Designing a minibinder against a DUF460 domain-containing protein

A lone aspartate stood out at the binding site, the only acidic residue on a patch of helix and loop rich in lysines and hydrophobic side chains. The target was a DUF460 domain-containing protein from the DPANN group, possibly a single domain of it, and the binder was an 88-residue miniprotein. Every structure and outcome here came from computation, and none from a laboratory measurement.

Target sequence: MEKILIAGIDPGTVSGYAIIDIDGNLVSLGSERELTTGDLILKIIKHGKIYAIGSDVYPCPNLTNKIATRIGVRVISPDHDLKYLEKIKIVDTYLKKQKKIIKINNKHEKDALAAALYGLKKINGLLKKIDDHLKEHNKIYLKEQVKRRVLVDNVPIVEALRELS

Starting binder sequence: DKEIEIEADDGIRVVVIKETEDDSEYIKVEVYLDDDDEPDAIVTFNENGDIVSLMFFGDDDEDFEKLVELARKLVKKILDEEEEEEED

A model of the two together, with the target as the first chain:
């Protein structure tokens, strides 16, 4: 079953990239000097279905918008630049809860991961609504299938559950 | 949250911060290799002294290993001292 993913990008001379799934598992984290737009797209899409690209700044960088347009997804941006301490807190809180030790190797990886985590945070309300609805109907075993219908196919929660019951 | 600042030899500055999050206790060690406002490494430990988070922003992997070992020694000392106080 293909994973539903959130990407984070820190574009620049050295570009950071982070990929997490909607359950919060880290799929990929890295940075590389002088990546073309095409190279960065390939590093992102090879891991599965990208639902959105998160940004840590407002307005989001032009390169991030270009990538989002080319792969047909939206950008999730804050309404302000995330401050250094905000990003450190986001990343540290995430890392402390992982089952294995994940090393952040530079600030570009930190910023990209913070961007991805911000994107995931902004859809947590929807994910919680799905989980609560399924729990209320004793259908939590369908959560992966329902989340796919809602997030990828833009089907309302109630309709998605009805289709899969 | 408690903050303790220690200046080690060679001008390395270390800030130890005790944090509680979601009913869990952590010790965060920030290491500054120069006078910048941002640390060059952040190593976070749980209350048992295990590393749970690692961030390195420096340029040299050899520096990273030294900074982590410094953080481990400081956290071990802190935890050993707290254990002695509880027994008294």
């Amino acid at each position: 079953m293909e994973k539903i993913l959130i990407a984070g990008i820190d574009p620049g001379t050295v570009s950071g990239y982070a990929i997490i799934d909607i359950d919060g598992n880290l799929v990929s984290l890295g940075s590389e000097r002088e990546l073309t737009t095409g190279d960065l797209i390939l590093k992102i899409i090879k891991h599965g279905k990208i639902y959105a690209i998160g940004s840590d700044v407002y307005p989001c960088p032009n390169l991030t918008n270009k990538i989002a347009t080319r792969i047909g997804v939206r950008v999730i941006s804050p309404d302000h630049d995330l401050k250094y301490l905000e990003k450190i807190k986001i990343v540290d809180t995430y890392l402390k809860k992982q089952k294995k030790i994940i090393k952040i190797n530079n600030k570009h990886e930190k910023d990209a991961l913070a961007a991805a985590l911000y994107g995931l945070k902004k859809i947590n309300g929807l994910l919680k609504k799905i989980d609560d609805h399924l729990k209320e109907h004793n259908k939590i075993y369908l959560k992966e299938q329902v989340k796919r219908r809602v997030l990828v196919d833009n089907v309302p929660i109630v309709e998605a559950l009805r289709e899969l019951s | 949250d408690k903050e303790i600042e220690i200046e080690a030899d060679d001008g390395i500055r270390v800030v130890v911060i005790k944090e509680t999050e979601d009913d869990s206790e952590y010790i965060k060690v920030e290491v500054y290799l120069d006078d910048d406002d941002e640390p060059d490494a952040i190593v976070t430990f749980n209350e048992n002294g295990d590393i749970v988070s690692l961030m390195f922003f420096g340029d040299d992997d050899e520096d990273f290993e030294k900074l982590v070992e410094l953080a481990r020694k400081l956290v071990k000392k802190i935890l050993d001292e707290e254990e002695e106080e509880e027994e008294d």

In the starting model, the binder's sheet lay across the target helix bearing that aspartate, Asp92, and its fifth strand formed backbone hydrogen bonds with target Ile104 and Asn106. Each round was compared with the baseline, the best design up to that point. Replacements were always made in the binder.

1. Glutamate 7 to valine, in the first strand, was predicted to leave binding about the same. Neither side chain kept steady contact with the target, so the loss of charge had little to act on. The baseline stayed.

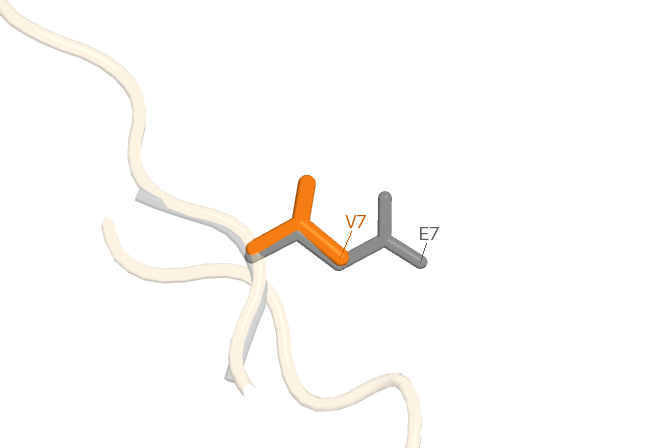
Glutamate 7 to valine, with no target residue near enough to draw; close-ups show old side chains in gray, new ones in orange and target residues in blue. Only one of the repeated predictions is pictured each time, with dashes for its possible hydrogen bonds; the discussion ignores those that don't recur across predictions.

2. Methionine 55 to isoleucine, in the fifth strand, was predicted to impair binding severely and was dropped. Methionine had nestled among target Ile88, Val91, Asp92, Leu95 and Ile104, whereas the variant could not be placed reliably on the target. Isoleucine is also hydrophobic, but shorter and branched near the backbone, which suggested that this hollow needed methionine's reach and flexibility.

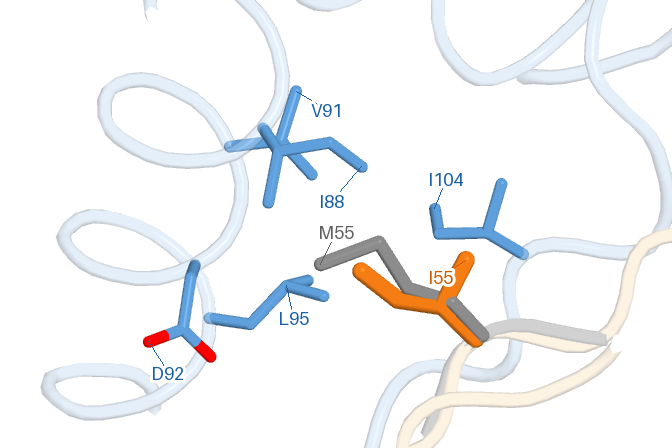
Methionine 55 to isoleucine, with target Ile88, Val91, Asp92, Leu95 and Ile104.

3. Threonine 44 to aspartate, in the fourth strand, and phenylalanine 56 to threonine, in the fifth, were together expected to hurt, and neither was kept. Thr44 had hydrogen-bonded to target Asp92; aspartate put a like charge there instead, and binder Ser53 also lost its bond to Asp92. Thr56 preserved the backbone pairing and touched target Asn105. Repulsion was a plausible cause, though the two replacements were not separated.

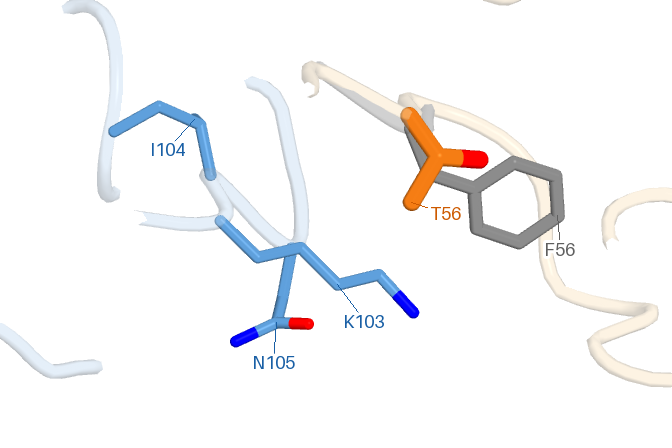
Phenylalanine 56 to threonine, with target Lys103, Ile104 and Asn105.

4. Glutamate 87 to asparagine, at the end of the binder's helix, was expected neither to help nor to hurt. The position had no lasting contact with the target before or after, and the baseline was retained.

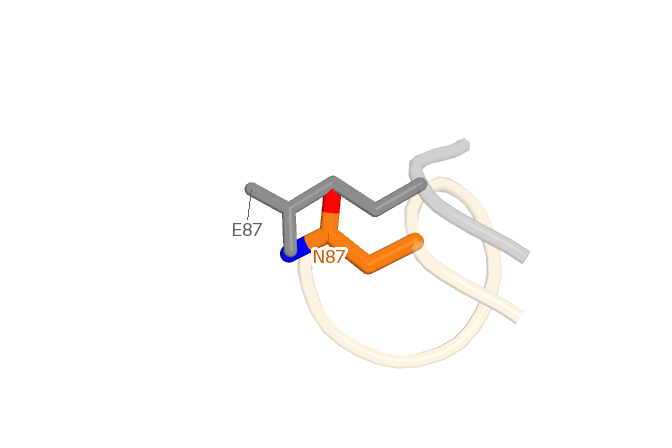
Glutamate 87 to asparagine, with no target residue close enough to show.

5. Threonine 44 to leucine made no appreciable difference to predicted binding and was not adopted. Leucine still lay against target Lys96, but the hydrogen bonds from binder positions 44 and 53 to Asp92 disappeared. Binder Lys28 gained a salt bridge to that aspartate, perhaps in compensation. The threonine hydroxyl thus appeared dispensable, so its loss alone probably did not explain round 3.

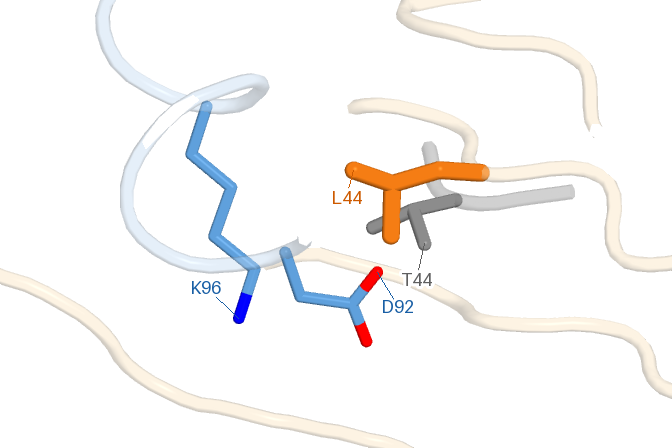
Threonine 44 to leucine, with target Asp92 and Lys96.

6. Phenylalanine 57 to leucine, in the loop after the fifth strand, was predicted to improve binding and entered the baseline. The ring had touched target Ile88, Asn106, Lys107 and Lys110, while leucine retained only Lys110 in this model. Binder Leu54 gained a backbone hydrogen bond to target Ile102 and Phe56 met Asn105, although hydrogen bonds to Asp92 were lost. The smaller side chain may have let the strand settle better, but the contacts alone did not explain the gain.

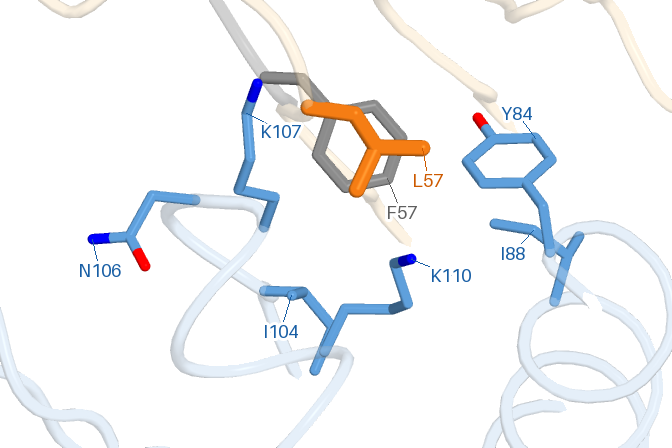
Phenylalanine 57 to leucine, with target Tyr84, Ile88, Ile104, Asn106, Lys107 and Lys110.

7. With lysine 73 to glutamate, in the binder's helix, predicted binding was essentially unchanged. Neither residue engaged the target steadily, so even a charge reversal seemed to matter little there. Lysine was kept.

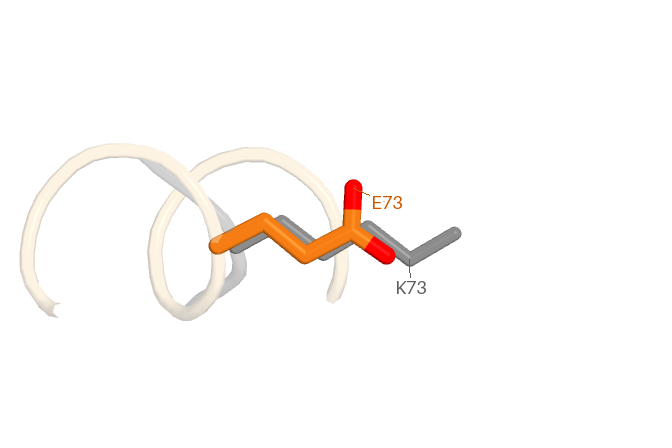
Lysine 73 to glutamate, with no target residue within drawing range.

8. Isoleucine 42 to valine, in the fourth strand, and phenylalanine 56 to glutamine were jointly expected to help, and both were carried forward. Valine rested against target Ile88, which isoleucine had only grazed in the baseline. Glutamine kept the backbone pairing and the contacts with target Lys103 and Asn105, and added a hydrogen bond to Lys103. Binder Glu19 also gained a salt bridge to target Lys89, and Thr44 regained its bond to Asp92. An amide suits such polar neighbors, but the credit belonged to the pair.

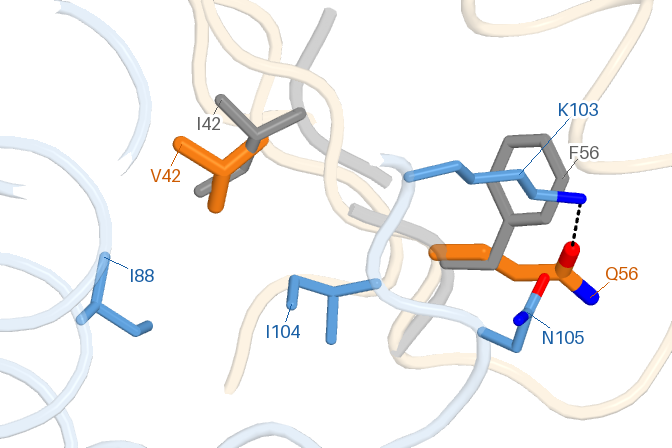
Phenylalanine 56 to glutamine and isoleucine 42 to valine, with target Ile88, Lys103, Ile104 and Asn105.

9. Valine 52 to alanine, in the fifth strand, was predicted to be roughly neutral. Valine had leaned on target Lys96, whereas alanine only brushed Lys96 and Leu95, implying that this packing contributed little. The baseline kept valine.

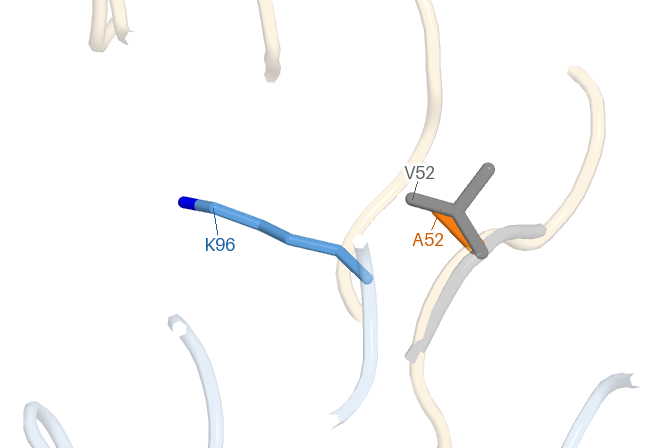
Valine 52 to alanine, with target Lys96.

10. Glutamate 19 to leucine, glutamate 30 to aspartate, valine 52 to isoleucine and glutamine 56 to threonine, all in the sheet, were predicted to impair binding greatly and were discarded. Leu19 forfeited salt bridges to target Lys89 and Lys96. Thr56 lost the hydrogen bond to Lys103, though it bonded to the target backbone at Ile104 and Asn105. Asp30 gave up a faint contact with target Leu85, and Ile52 still met Lys96. The lost bonds to lysines were the likeliest cause, but no replacement was isolated.

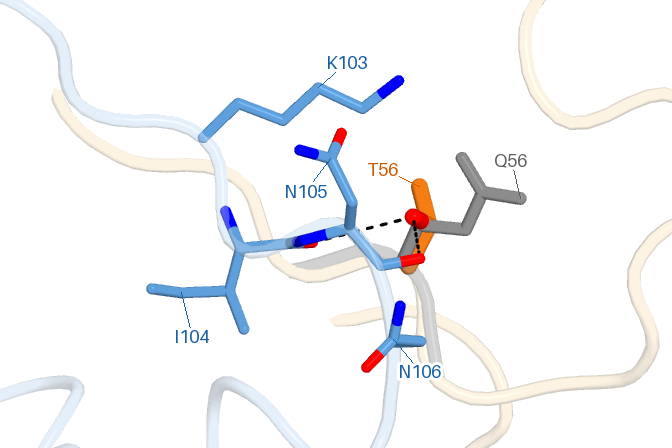
Glutamine 56 to threonine, with target Lys103, Ile104, Asn105 and Asn106.

11. Aspartate 37 to methionine in a loop, methionine 55 to valine, leucine 57 to phenylalanine and phenylalanine 64 to methionine in the helix were expected to hurt badly, and the baseline stood. Asp37 had contacted target Tyr84, Leu57 had met Ile88 and Lys110, and Phe64 had rested on Lys103. The variant yielded no trustworthy complex to compare. Valine at 55 was the chief suspect, since it shares the branching of the isoleucine in round 2, and restoring Phe57 may have added to the cost.

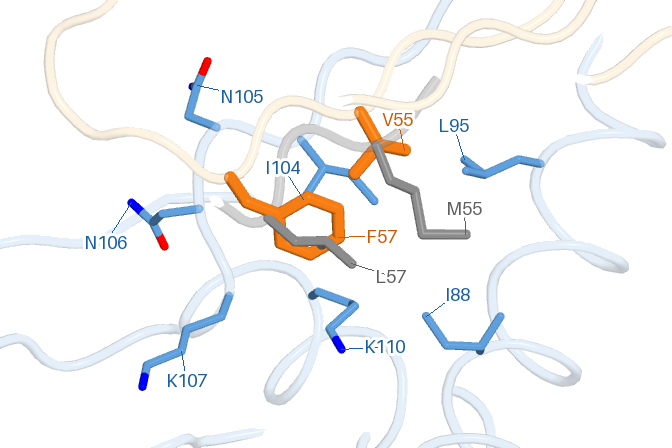
Methionine 55 to valine and leucine 57 to phenylalanine, with target residues including Ile88, Leu95, Ile104 and Lys110.

12. Glutamate 21 to aspartate, in the second strand, and glutamate 30 to phenylalanine, in the third, left predicted binding much as it was and were not retained. The shorter acid lost its bonds to target Lys89 and Thr93 but formed salt bridges with Lys96 and Lys97, while Phe30 merely skimmed Leu85 and Ile88. The cluster of lysines apparently offered alternative partners to either acid.

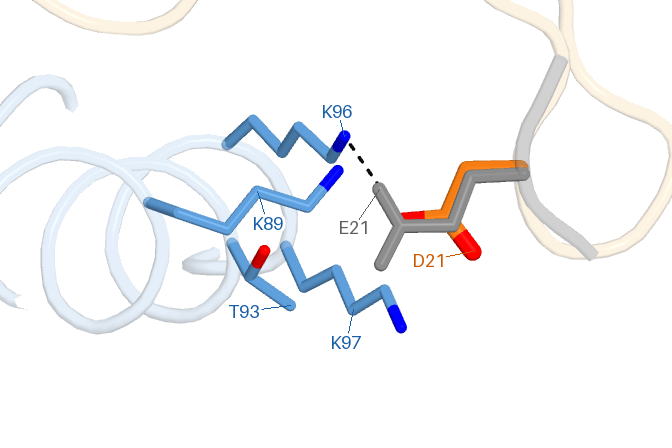
Glutamate 21 to aspartate, with target Lys89, Thr93, Lys96 and Lys97.

13. A large loss of binding was predicted for valine 52 to tryptophan combined with leucine 57 to tryptophan, and both were set aside. The original side chains had met target Lys96 and the Ile88–Lys110 surface, respectively, but the variant found no dependable binding arrangement. Either bulky ring might have crowded the fifth strand away from the target.

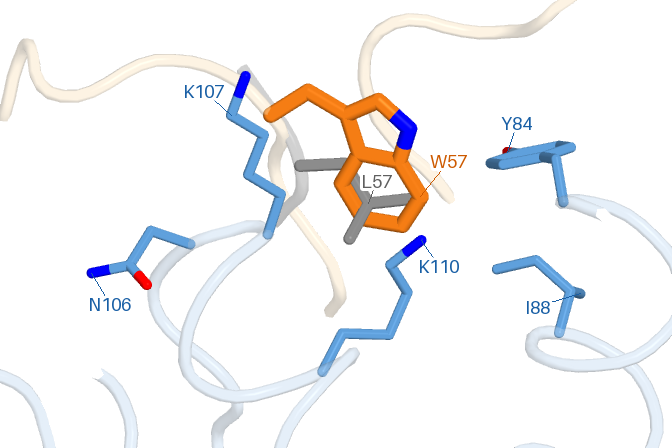
Leucine 57 to tryptophan, with target Tyr84, Ile88, Asn106, Lys107 and Lys110.

14. Leucine 57 to alanine was predicted to impair binding sharply, so leucine stayed. Alanine lost the contacts with target Ile88 and Lys110 and only just reached Lys107, while binder Glu19 lost its salt bridge to Lys89. Read with round 6, this suggested a size optimum: a methyl group covered too little surface, and an aromatic ring fitted less well than leucine.

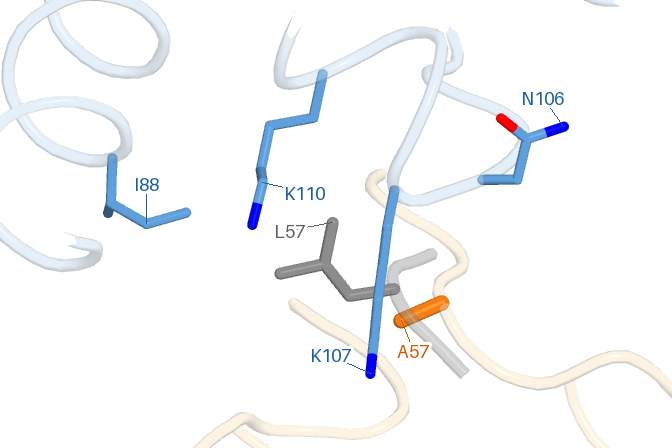
Leucine 57 to alanine, with target Ile88, Asn106, Lys107 and Lys110.

15. Glutamate 21 to leucine, proline 39 to phenylalanine in a loop, and leucine 54 to glutamate and methionine 55 to tyrosine in the fifth strand were expected to hurt severely, and none was kept. Glu21 had paired with target Lys89 and Lys96, Pro39 had sat against Tyr84 and Ile88, and Leu54 had lain along Lys103. No credible pose emerged for the variant. Tyrosine may have been too broad and rigid for methionine's hollow, but the other replacements could also have contributed.

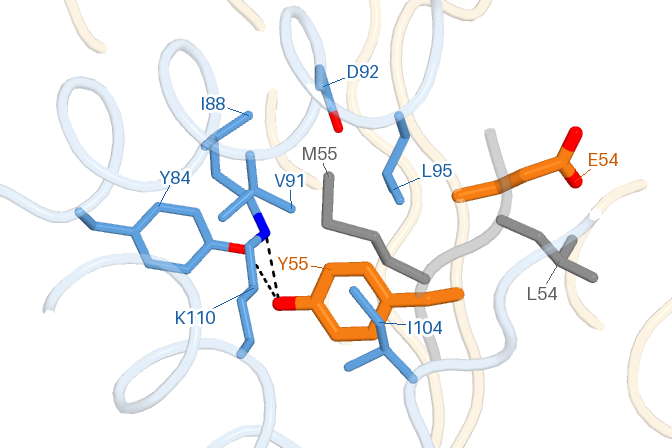
Methionine 55 to tyrosine and leucine 54 to glutamate, with target residues including Ile88, Val91, Leu95 and Ile104.

16. Valine 14 to isoleucine in the second strand, lysine 28 to phenylalanine in the third, and aspartate 35 to glycine and glutamate 38 to arginine in a loop were predicted to improve binding, and all joined the baseline. Phe28 lay against target Ile88 and Asp92, where lysine had made only glancing contact with Lys89 and Asp92. Arg38 touched target Tyr84 as glutamate had, and positions 14 and 35 had no steady partners. Binder Glu21 switched a salt bridge from Lys89 to Lys97. Added hydrophobic cover over Ile88 was an attractive explanation, though Phe28 was never tried alone.

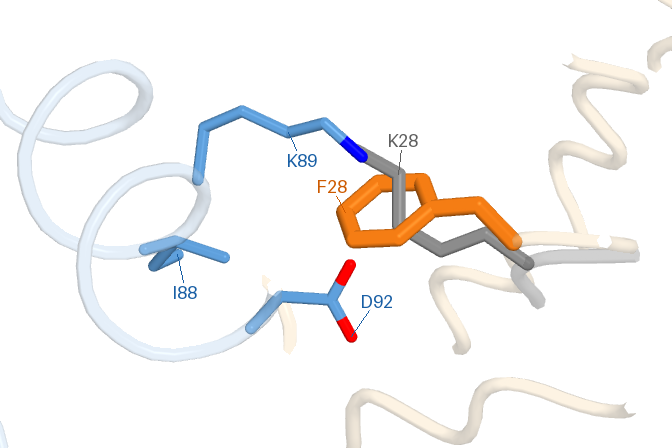
Lysine 28 to phenylalanine, with target Ile88, Lys89 and Asp92.

17. Arginine 38 to aspartate, with serine 53 to isoleucine in the fifth strand, was expected to hurt, and the baseline held. Asp38 still touched target Tyr84. Ile53 pressed against Asp92, Leu95 and Lys96 but could not supply serine's hydrogen bond to Asp92, and binder Glu21 and Asp22 lost their salt bridges to Lys97. That hydrogen bond had been lost without penalty in round 5, so added bulk or the change at 38 may have mattered more.

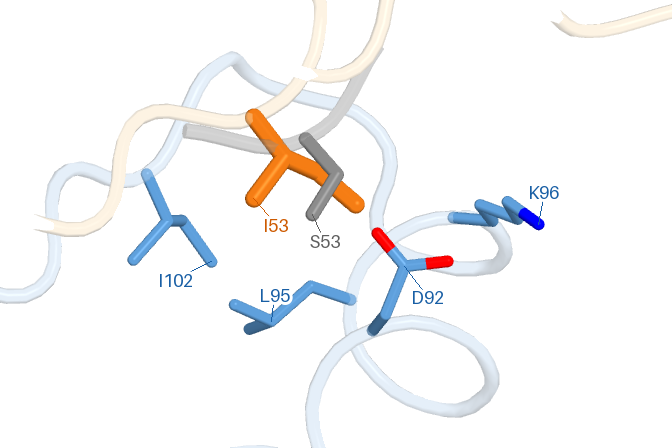
Serine 53 to isoleucine, with target Asp92, Leu95, Lys96 and Ile102.

18. Proline 39 to lysine and glutamine 56 to leucine were predicted to impair binding heavily and were not taken up. Lys39 made a backbone hydrogen bond to target Tyr84 but abandoned proline's packing against Tyr84 and Ile88. Leu56 kept the strand pairing without the hydrogen bond to Lys103, and salt bridges from binder Glu19 to Lys96 and Glu21 to Lys97 vanished. A looser loop, the missing amide or both could have been responsible.

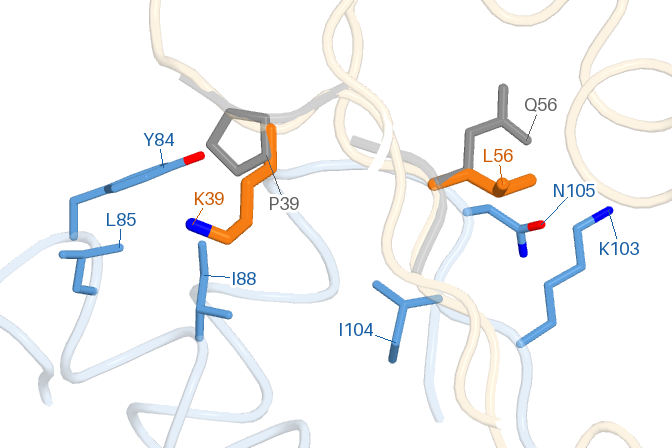
Glutamine 56 to leucine and proline 39 to lysine, with target Tyr84, Leu85, Ile88, Lys103, Ile104 and Asn105.

The best design was the baseline set in round 16, carrying Ile14, Phe28, Gly35, Arg38, Val42, Gln56 and Leu57. Its interface was modelled with confidence, and it was predicted to bind far better than the starting design.

Final binder sequence: DKEIEIEADDGIRIVVIKETEDDSEYIFVEVYLDGDDRPDAVVTFNENGDIVSLMQLGDDDEDFEKLVELARKLVKKILDEEEEEEED

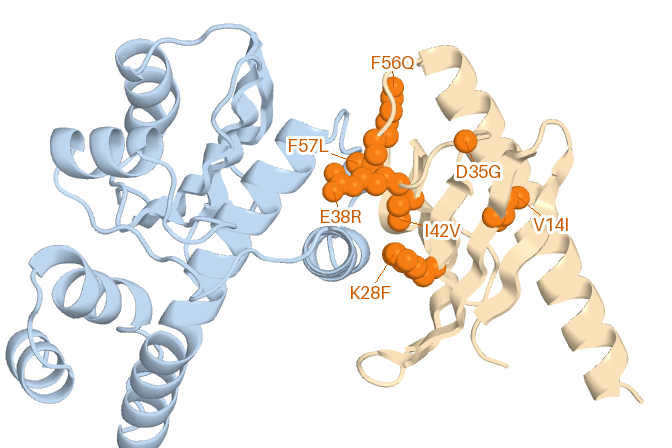
The final complex, with the target in pale blue, the binder in pale orange and side chains that differ from the start as orange spheres.

The predictions favored a binder whose fifth strand paired with the target backbone at Ile104 and Asn106 through positions 54 and 56. The clearest side-chain preferences were methionine at 55, reaching among target Ile88, Val91, Leu95 and Ile104, and a medium-sized aliphatic residue, leucine, at 57. With support only from combined replacements, they also favored Phe28, Pro39 and Val42 over target Ile88, glutamine at 56 beside Lys103, a small serine at 53 near Asp92, and acids at 19 and 21 facing Lys89, Lys96 and Lys97. They argued against isoleucine at 55 and against alanine or an aromatic ring at 57. Less certainly, they disfavored other substitutes at 55, an acid at 44 beside Asp92, and threonine or leucine at 56.